The target is a MarR-family DNA-binding transcriptional regulator from Brevundimonas.

Target sequence: MAYDATTGAAPRRSRRRNALLEALELFRAADPNVRLSTVLAFLYLCENEGFCISELAAASGMTLATASRASRSLIAPGAPGALAPALGLAELRPLGKVRALHLSPAGRDLRDRLDATIVQATTII

Starting nanobody, numbered sequentially along the chain: QVQLVESGGGSVQAGGSLRLSCAASGYTFRTIYRGWFRQAPGKEREGVAALRMHIEIPYYADSVKGRFTVSLDNAKNTVYLQMNSLKPEDTALYYCAASSHGREPRLQPEDYDYWGQGTQVTVSA

Co-folded model of the target and the binder:
């Protein structure tokens, strides 16, 4: 059994790729000890660019404290409030009295790699 | 689950005013947007106004700007639509909707997760 790297046109006889595993490995490459809440916060951010931390909490069902910690783990190392190891996948930008989360260039790159992983998947789990 | 109940509909002459209410109950802490939509006979459901709840930013369809105002009573989990200078073309069944994701659904009905039963507004010439 052989794969065509561009299309997967070769016959698929068995479970070859686990899209969920591959996606989680991308996060683990960024931080071997990444918390599930940080992974979820990033994924919610990918769908909800521009929301504030309280909106992240609402959308995800996290407590405000958990959403805050996850957000601080996503921003750039050394940014005000960053929680090490800060992944540099998000940026905080002013939005009136609050700050809104946006994807950084690195965050956008990770989003695109995650999307490619899902689109090319032959198996989700 | 989130339950939405509209009230305040009725009949009024052109130039008159009505105030619609949308009371929310249930699992409301996860909702981010509350929207008002309307559907006239033979027409598609269209967005009228919306409120980004956590930062209280309103959005309006061009056809209602300056005449309609959306507001929030957070203590009652209730959003209002104040409709002034009503015109016959405002006649429709008015729906309240809520969204739990932070992606800016604004006035796009397909991006709303929860819907009320609707309240009729009739504006006579």
């Amino acid at each position: 059994m052989a794969y065509d790297a561009t299309t997967g046109a070769a016959p698929r006889r068995s479970r070859r790729r686990n899209a969920l595993l591959e996606a989680l490995e991308l996060f683990r490459a960024a931080d071997p000890n990444v918390r599930l809440s940080t992974v979820l916060a990033f994924l919610y951010l990918c769908e909800n660019e521009g929301f504030c931390i309280s909106e992240l909490a609402a959308a995800s069902g996290m407590t405000l404290a958990t959403a805050s910690r996850a957000s601080r783990s996503l921003i750039a190392p050394g940014a005000p409030g960053a929680l090490a190891p800060a992944l540099g996948l998000a940026e905080l930008r002013p939005l009136g009295k609050v700050r809104a989360l946006h994807l950084s260039p690195a965050g956008r790159d990770l989003r695109d790699r995650l999307d490619a992983t899902i689109v090319q998947a032959t198996t989700i789990i | 689950q989130v339950q939405l109940v509209e009230s305040g509909g009725g009949s009024v002459q052109a130039g008159g005013s009505l105030r619609l209410s949308c009371a929310a109950s249930g699992y409301t802490f996860r909702t981010i947007y509350r929207g008002w939509f309307r559907q006239a006979p033979g027409k598609e459901r269209e967005g009228v106004a919306a409120l980004r709840m956590h930062i209280e930013i309103p959005y309006y369809a061009d056809s209602v700007k300056g005449r309609f105002t959306v507001s929030l009573d957070n203590a009652k989990n209730t959003v209002y639509l104040q409709m002034n200078s009503l015109k016959p073309e405002d006649t429709a069944l008015y729906y309240c909707a809520a969204s739990s994701h932070g992606r800016e659904p604004r006035l796009q009905p397909e991006d709303y997760d929860y819907w009320g039963q609707g309240t009729q507004v009739t504006v006579s010439a």

All structures and outcomes are computed rather than measured, so every statement about binding is a prediction from a modeled interface.

## Design 1: R52E/R103E

The starting nanobody is the initial working design. Its CDR2 Arg52 forms a salt bridge with target Glu55 and hydrogen-bonds to the target Gly50 backbone, while CDR3 Arg103 makes a backbone hydrogen bond to target Asn48. The calculation strongly disfavors R52E/R103E and yields no reliable binding mode. Placing a carboxylate opposite Glu55 probably turns attraction into repulsion, though either mutation could contribute.

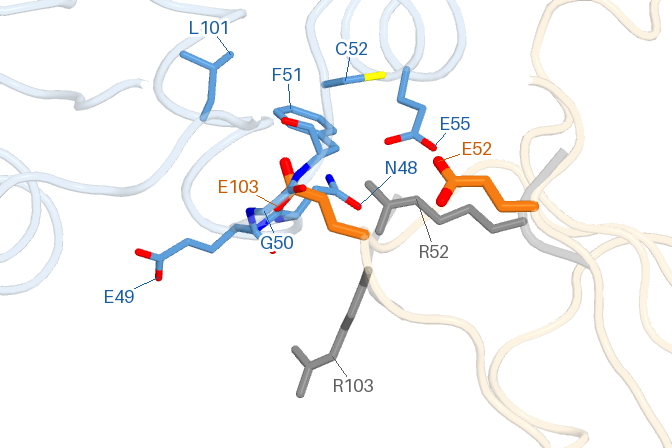
R52E/R103E overlaid on the earlier pose near target Asn48, Gly50 and Glu55, with old side chains gray, new ones orange and target residues blue. Here and below, any dashes link polar atoms that lie close in one sampled model; the discussion ignores those that don't recur across predictions.

## Design 2: G102V/P105S

In CDR3, Gly102 makes a backbone hydrogen bond to target Asn48, and Pro105 has no persistent contact. G102V/P105S is favored and becomes the working design. Val102 keeps the bond and lies against target Asn48, Gly50 and Phe51, while Ser105 stays unengaged. Binder Ser100 gains a backbone bond to Asn48, and binder Arg30 and Ile32 lose contact with target Gly61 and Ala59, respectively. Valine plausibly covers loop surface that glycine leaves bare, but its effect is not isolated.

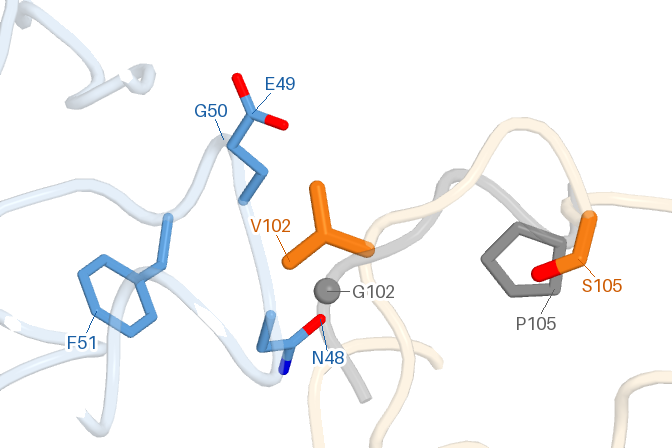
G102V/P105S near target Asn48, Gly50 and Phe51, with the old binder overlaid on the new pose.

## Design 3: R52K/I55Y

Binder Arg52 bonds to target Gly50 and Glu55, and its CDR2 neighbor Ile55 rests on target strand residues Leu95 and Val98. R52K/I55Y is heavily disfavored, with no dependable placement of the binder. Lysine keeps the charge but may not reach both of arginine's partners, and tyrosine may be too bulky for the strand contact.

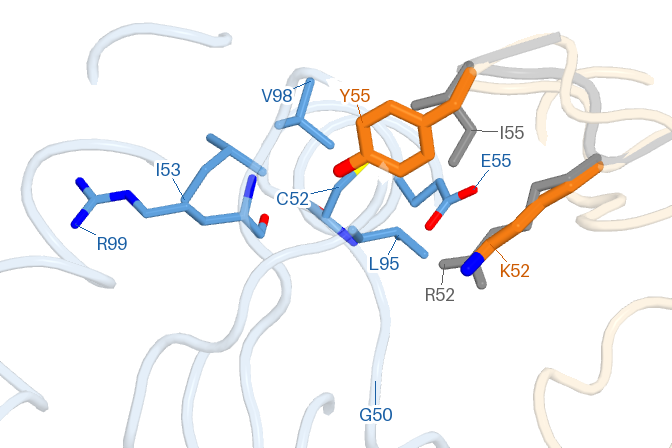
R52K/I55Y overlaid on the earlier pose near target Gly50, Glu55, Leu95 and Val98.

## Design 4: R30L/V102N

CDR1 Arg30 touches target Ala59, and binder Val102 covers the target's Asn48–Phe51 loop. The calculation disfavors R30L/V102N. Leu30 still meets Ala59. Asn102 retains the backbone bond to Asn48 but trades packing for hydrogen bonds to the target Glu49 and Gly50 backbone. These may not repay the lost nonpolar contact, although R30L could share the cost.

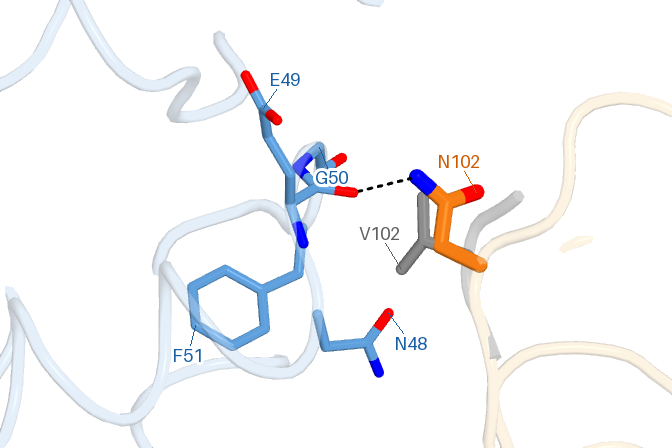
V102N beside target Asn48, Glu49, Gly50 and Phe51.

## Design 5: S100Q/H101R

In CDR3, Ser100 bonds through the backbone to target Asn48, which His101 only grazes. S100Q/H101R is favored by the calculation and is carried forward. Gln100 preserves the bond, and Arg101 lightly brushes target Glu47 and Asn48. A positive charge near this acidic stretch may help, but the nearly unchanged contacts offer no firm explanation.

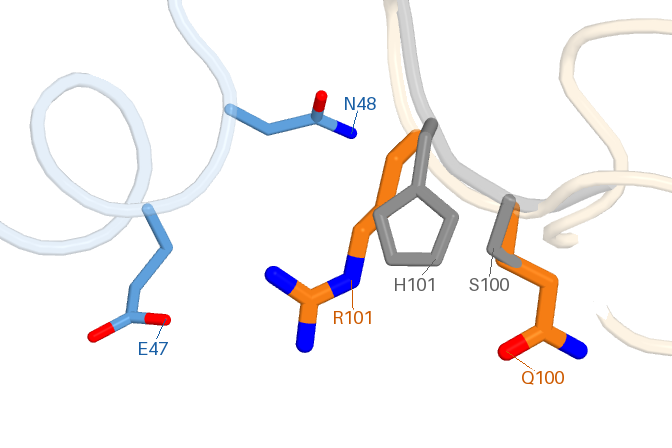
S100Q/H101R beside target Glu47 and Asn48.

## Design 6: F29Y/I55L

CDR1 Phe29 lies against target Ala58, and binder Ile55 against target Leu95 and Val98. F29Y/I55L is disfavored. Tyr29 only skims target Ala58 and Ala59, while Leu55 keeps both strand partners. Binder Val102 loses a contact it makes with target Glu49 in the working design. Either looser helix packing or leucine's different branching could be responsible.

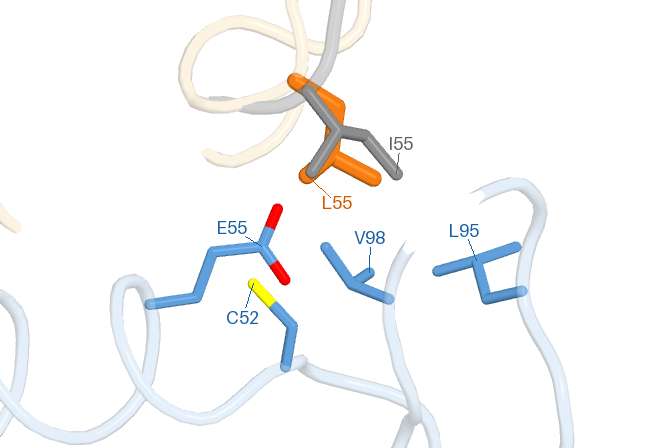
I55L with target Cys52, Glu55, Leu95 and Val98.

## Design 7: F29I/R30K

Binder Phe29 contacts target Ala58, while binder Arg30 touches target Ala59 and, in the working design, hydrogen-bonds to its backbone. The calculation is essentially indifferent to F29I/R30K. Both new residues merely graze Ala58, and binder Val102 loses target Glu49. These contacts therefore appear to contribute little.

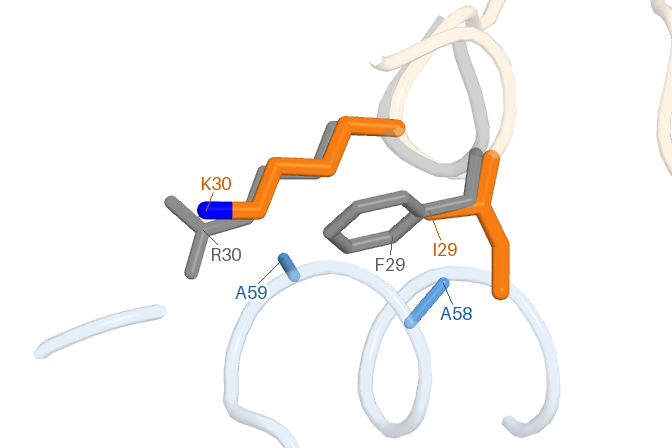
F29I/R30K near target Ala58 and Ala59.

## Design 8: I55N/V102N

Binder Ile55 supplies nonpolar contact with target Leu95 and Val98, as binder Val102 does along target Asn48–Phe51. I55N/V102N is strongly disfavored, and the modeled pose becomes unreliable. Amides are costly to remove from water, so placing them at both packing sites probably undermines the interface.

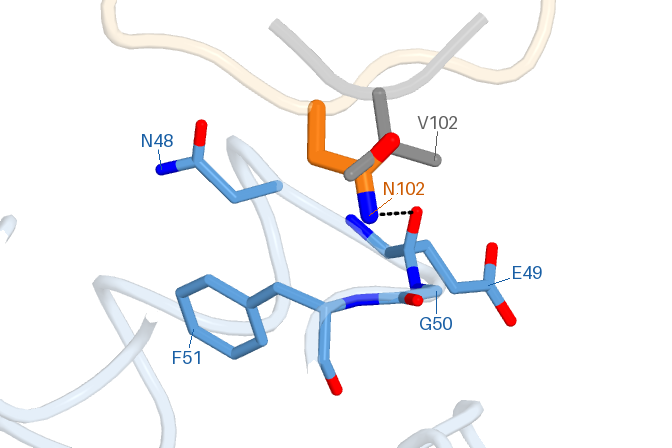
V102N near the target loop from Asn48 to Phe51.

## Design 9: I55V

This mutation trims a methyl group from binder Ile55, which meets target Leu95 and Val98. I55V is neither favored nor disfavored, and the working design stands. Val55 keeps Leu95 but loses Val98, while binder Arg52 gains contact with Leu95. A smaller beta-branched side chain appears sufficient here.

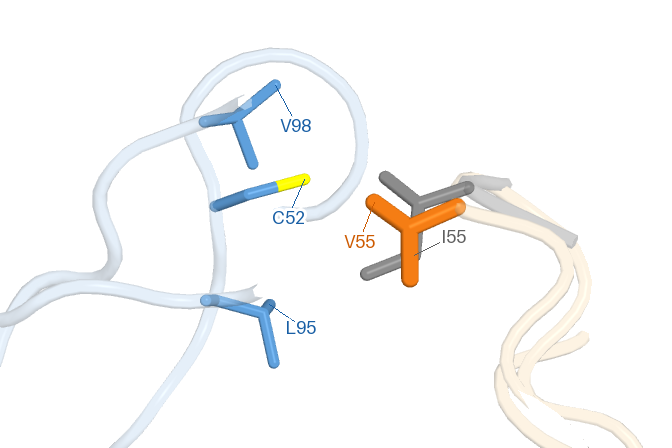
I55V near target Cys52, Leu95 and Val98.

## Design 10: I32V/Y59R

CDR1 Ile32 sits against target Glu55, whereas CDR2 Tyr59 has no lasting target contact. I32V/Y59R is disfavored by a wide margin. Val32 makes only glancing contact with target Asn48, Phe51 and Glu55, and Arg59 remains unengaged. Shortening residue 32 may loosen the packing beside the salt bridge, though an indirect effect of Y59R cannot be excluded.

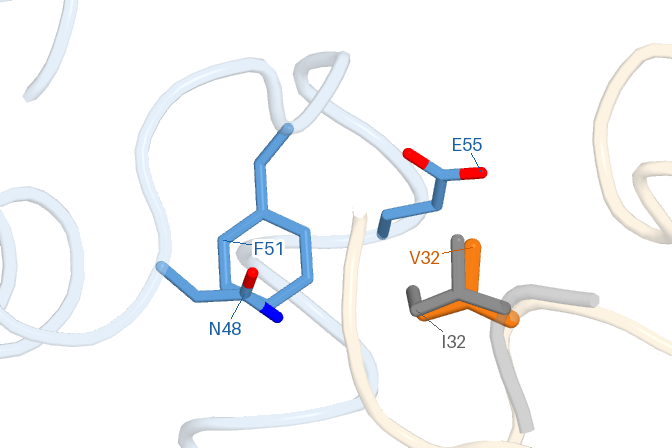
I32V near target Asn48, Phe51 and Glu55.

## Design 11: H54A

CDR2 His54 hydrogen-bonds to target Ser54 and leans on target Glu55. The calculation disfavors H54A. Ala54 still touches Glu55 but cannot make the side-chain bond, and binder Val102 loses target Glu49. The imidazole's bond to Ser54 is probably useful.

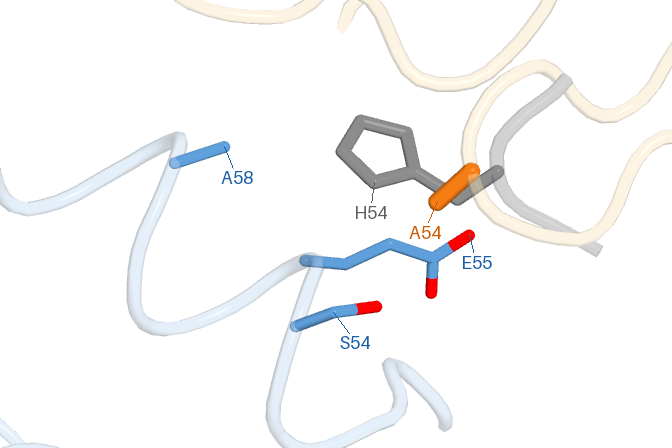
H54A beside target Ser54, Glu55 and Ala58.

## Design 12: H54R

Arginine now replaces binder His54, the partner of target Ser54 and Glu55. H54R is sharply disfavored. Arg54 lies along target Glu55 and Ala58 without bonding to Ser54 or forming a salt bridge, and the binder's Val102 again loses target Glu49. Since alanine costs less, arginine's length or charge probably adds a penalty beyond the missing bond.

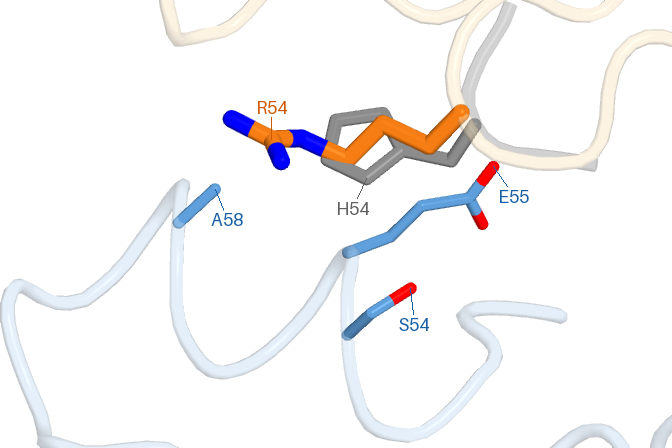
H54R beside target Ser54, Glu55 and Ala58.

## Design 13: I32L/R52Y

Binder Ile32 and Arg52 both engage target Glu55, and Arg52 also bonds to the target Gly50 backbone. The calculation strongly disfavors I32L/R52Y and finds no credible docking arrangement. Tyrosine cannot form the salt bridge, and leucine may fit poorly beside it. Every replacement of Arg52 so far disrupts the pose, though always alongside another mutation.

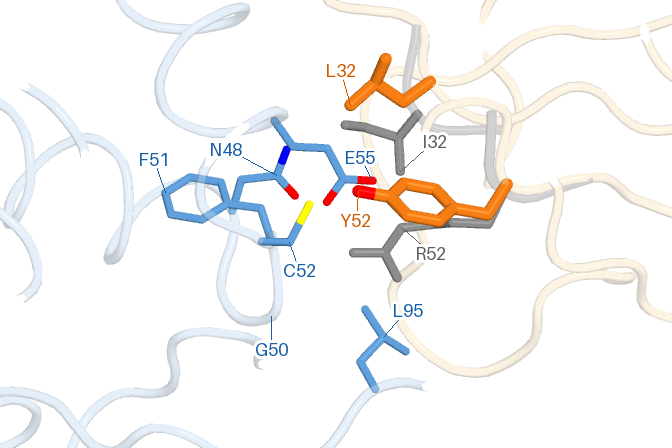
I32L/R52Y overlaid on the earlier pose near target Gly50, Phe51 and Glu55.

## Design 14: R30Y/I55Y

Binder Arg30 touches and hydrogen-bonds to target Ala59, and binder Ile55 covers target Leu95 and Val98. R30Y/I55Y is heavily disfavored. Tyr30 rests on target Ala58 and Ala59 without the bond. Tyr55 leaves Leu95, contacts target Cys52, Glu55 and Val98, and hydrogen-bonds to target Ser54, while binder Val102 loses target Glu49. The ring at 55 may crowd the site, consistent with design 3, though neither design isolates it.

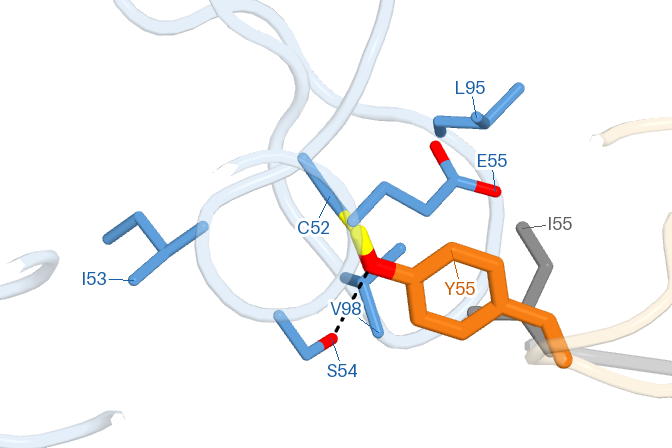
I55Y among target Cys52, Ser54, Glu55, Leu95 and Val98.

## Design 15: F29Y

Binder Phe29, which contacts target Ala58, gains a hydroxyl group. The calculation shows no clear preference, so the working design is retained. Tyr29 only brushes Ala58, again suggesting a tolerant position. This points to I55L, alone or in combination with F29Y, as the liability in design 6.

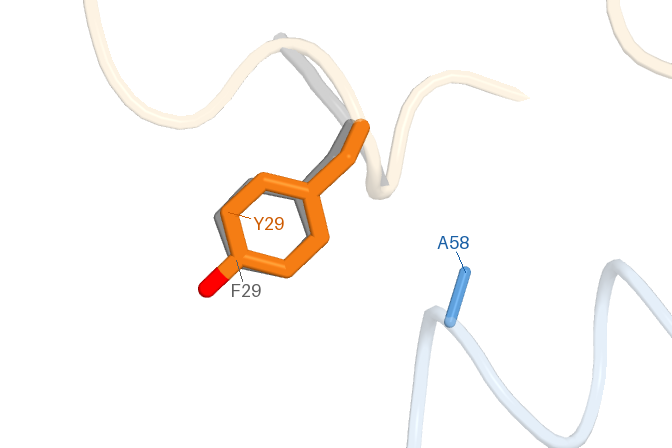
F29Y beside target Ala58.

## Design 16: R106P

CDR3 Arg106 has no consistent contact with the target. R106P is favored by the calculation and joins the working design. Pro106 is equally unengaged, so contacts do not explain the gain. Proline may stiffen CDR3 in a useful conformation.

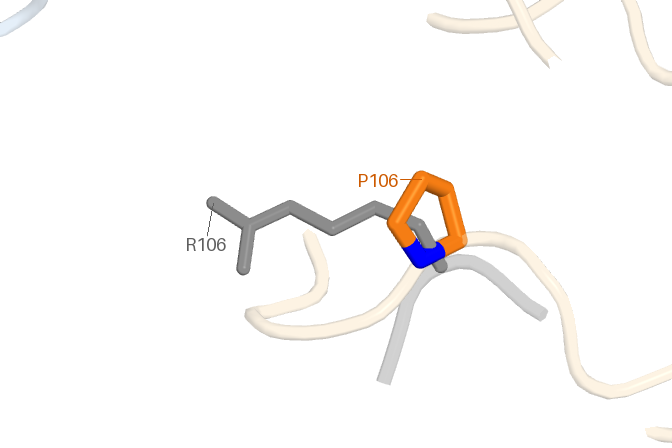
R106P, with no target residue close enough to be drawn.

## Design 17: I32Q

A polar side chain replaces binder Ile32 where it meets target Glu55. I32Q is strongly disfavored. Gln32 contacts target Phe51 and Glu55, and binder Arg101 settles against target Asn48, but binder His54 loses its bond to target Ser54. Together with the valine and leucine designs, this suggests that the site depends on isoleucine's shape as well as its nonpolar character.

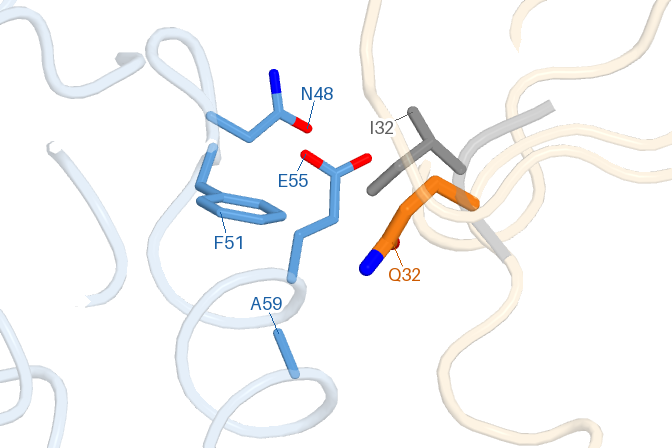
I32Q near target Asn48, Phe51, Glu55 and Ala59.

## Final design and target preferences

The best design is design 16, carrying S100Q/H101R/G102V/P105S/R106P, all in CDR3. The calculation favors it greatly over the starting nanobody and models its interface with confidence.

Final sequence: QVQLVESGGGSVQAGGSLRLSCAASGYTFRTIYRGWFRQAPGKEREGVAALRMHIEIPYYADSVKGRFTVSLDNAKNTVYLQMNSLKPEDTALYYCAASQRVRESPLQPEDYDYWGQGTQVTVSA

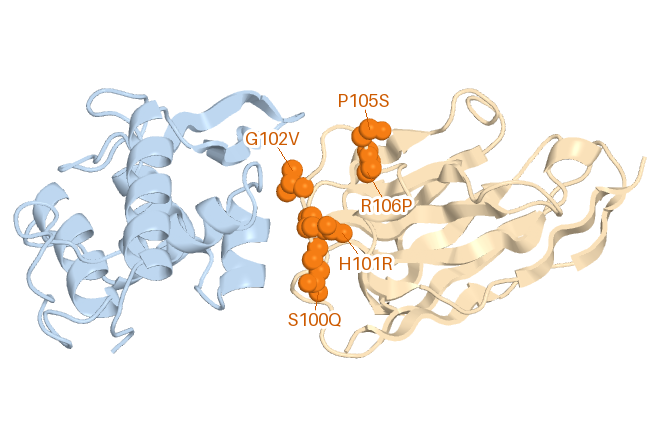
The final complex, with the target pale blue, the binder pale orange and side chains that differ from the start as orange spheres.

The predictions favor an interface centered on target Glu55. Binder Arg52 supplies the salt bridge and a bond to the target Gly50 backbone, Ile32 provides close nonpolar packing, and His54 bonds to neighboring target Ser54. At the target's Leu95/Val98 strand, they favor isoleucine or valine at binder position 55, with binder Ile57 also touching Leu95.

Along the target's Asn48–Phe51 loop, the preferred arrangement combines backbone hydrogen bonds from binder Gln100 and Val102 with valine's compact nonpolar surface. Proline at binder position 106 helps without direct contact. Binder positions 29 and 30, facing target Ala58 and Ala59, tolerate some change.

The predictions argue against glutamine at binder position 32 and alanine or arginine at 54. Less directly, through paired mutations, they also argue against replacing Arg52, using valine or leucine at 32, leucine or tyrosine at 55, or asparagine at 55 or 102.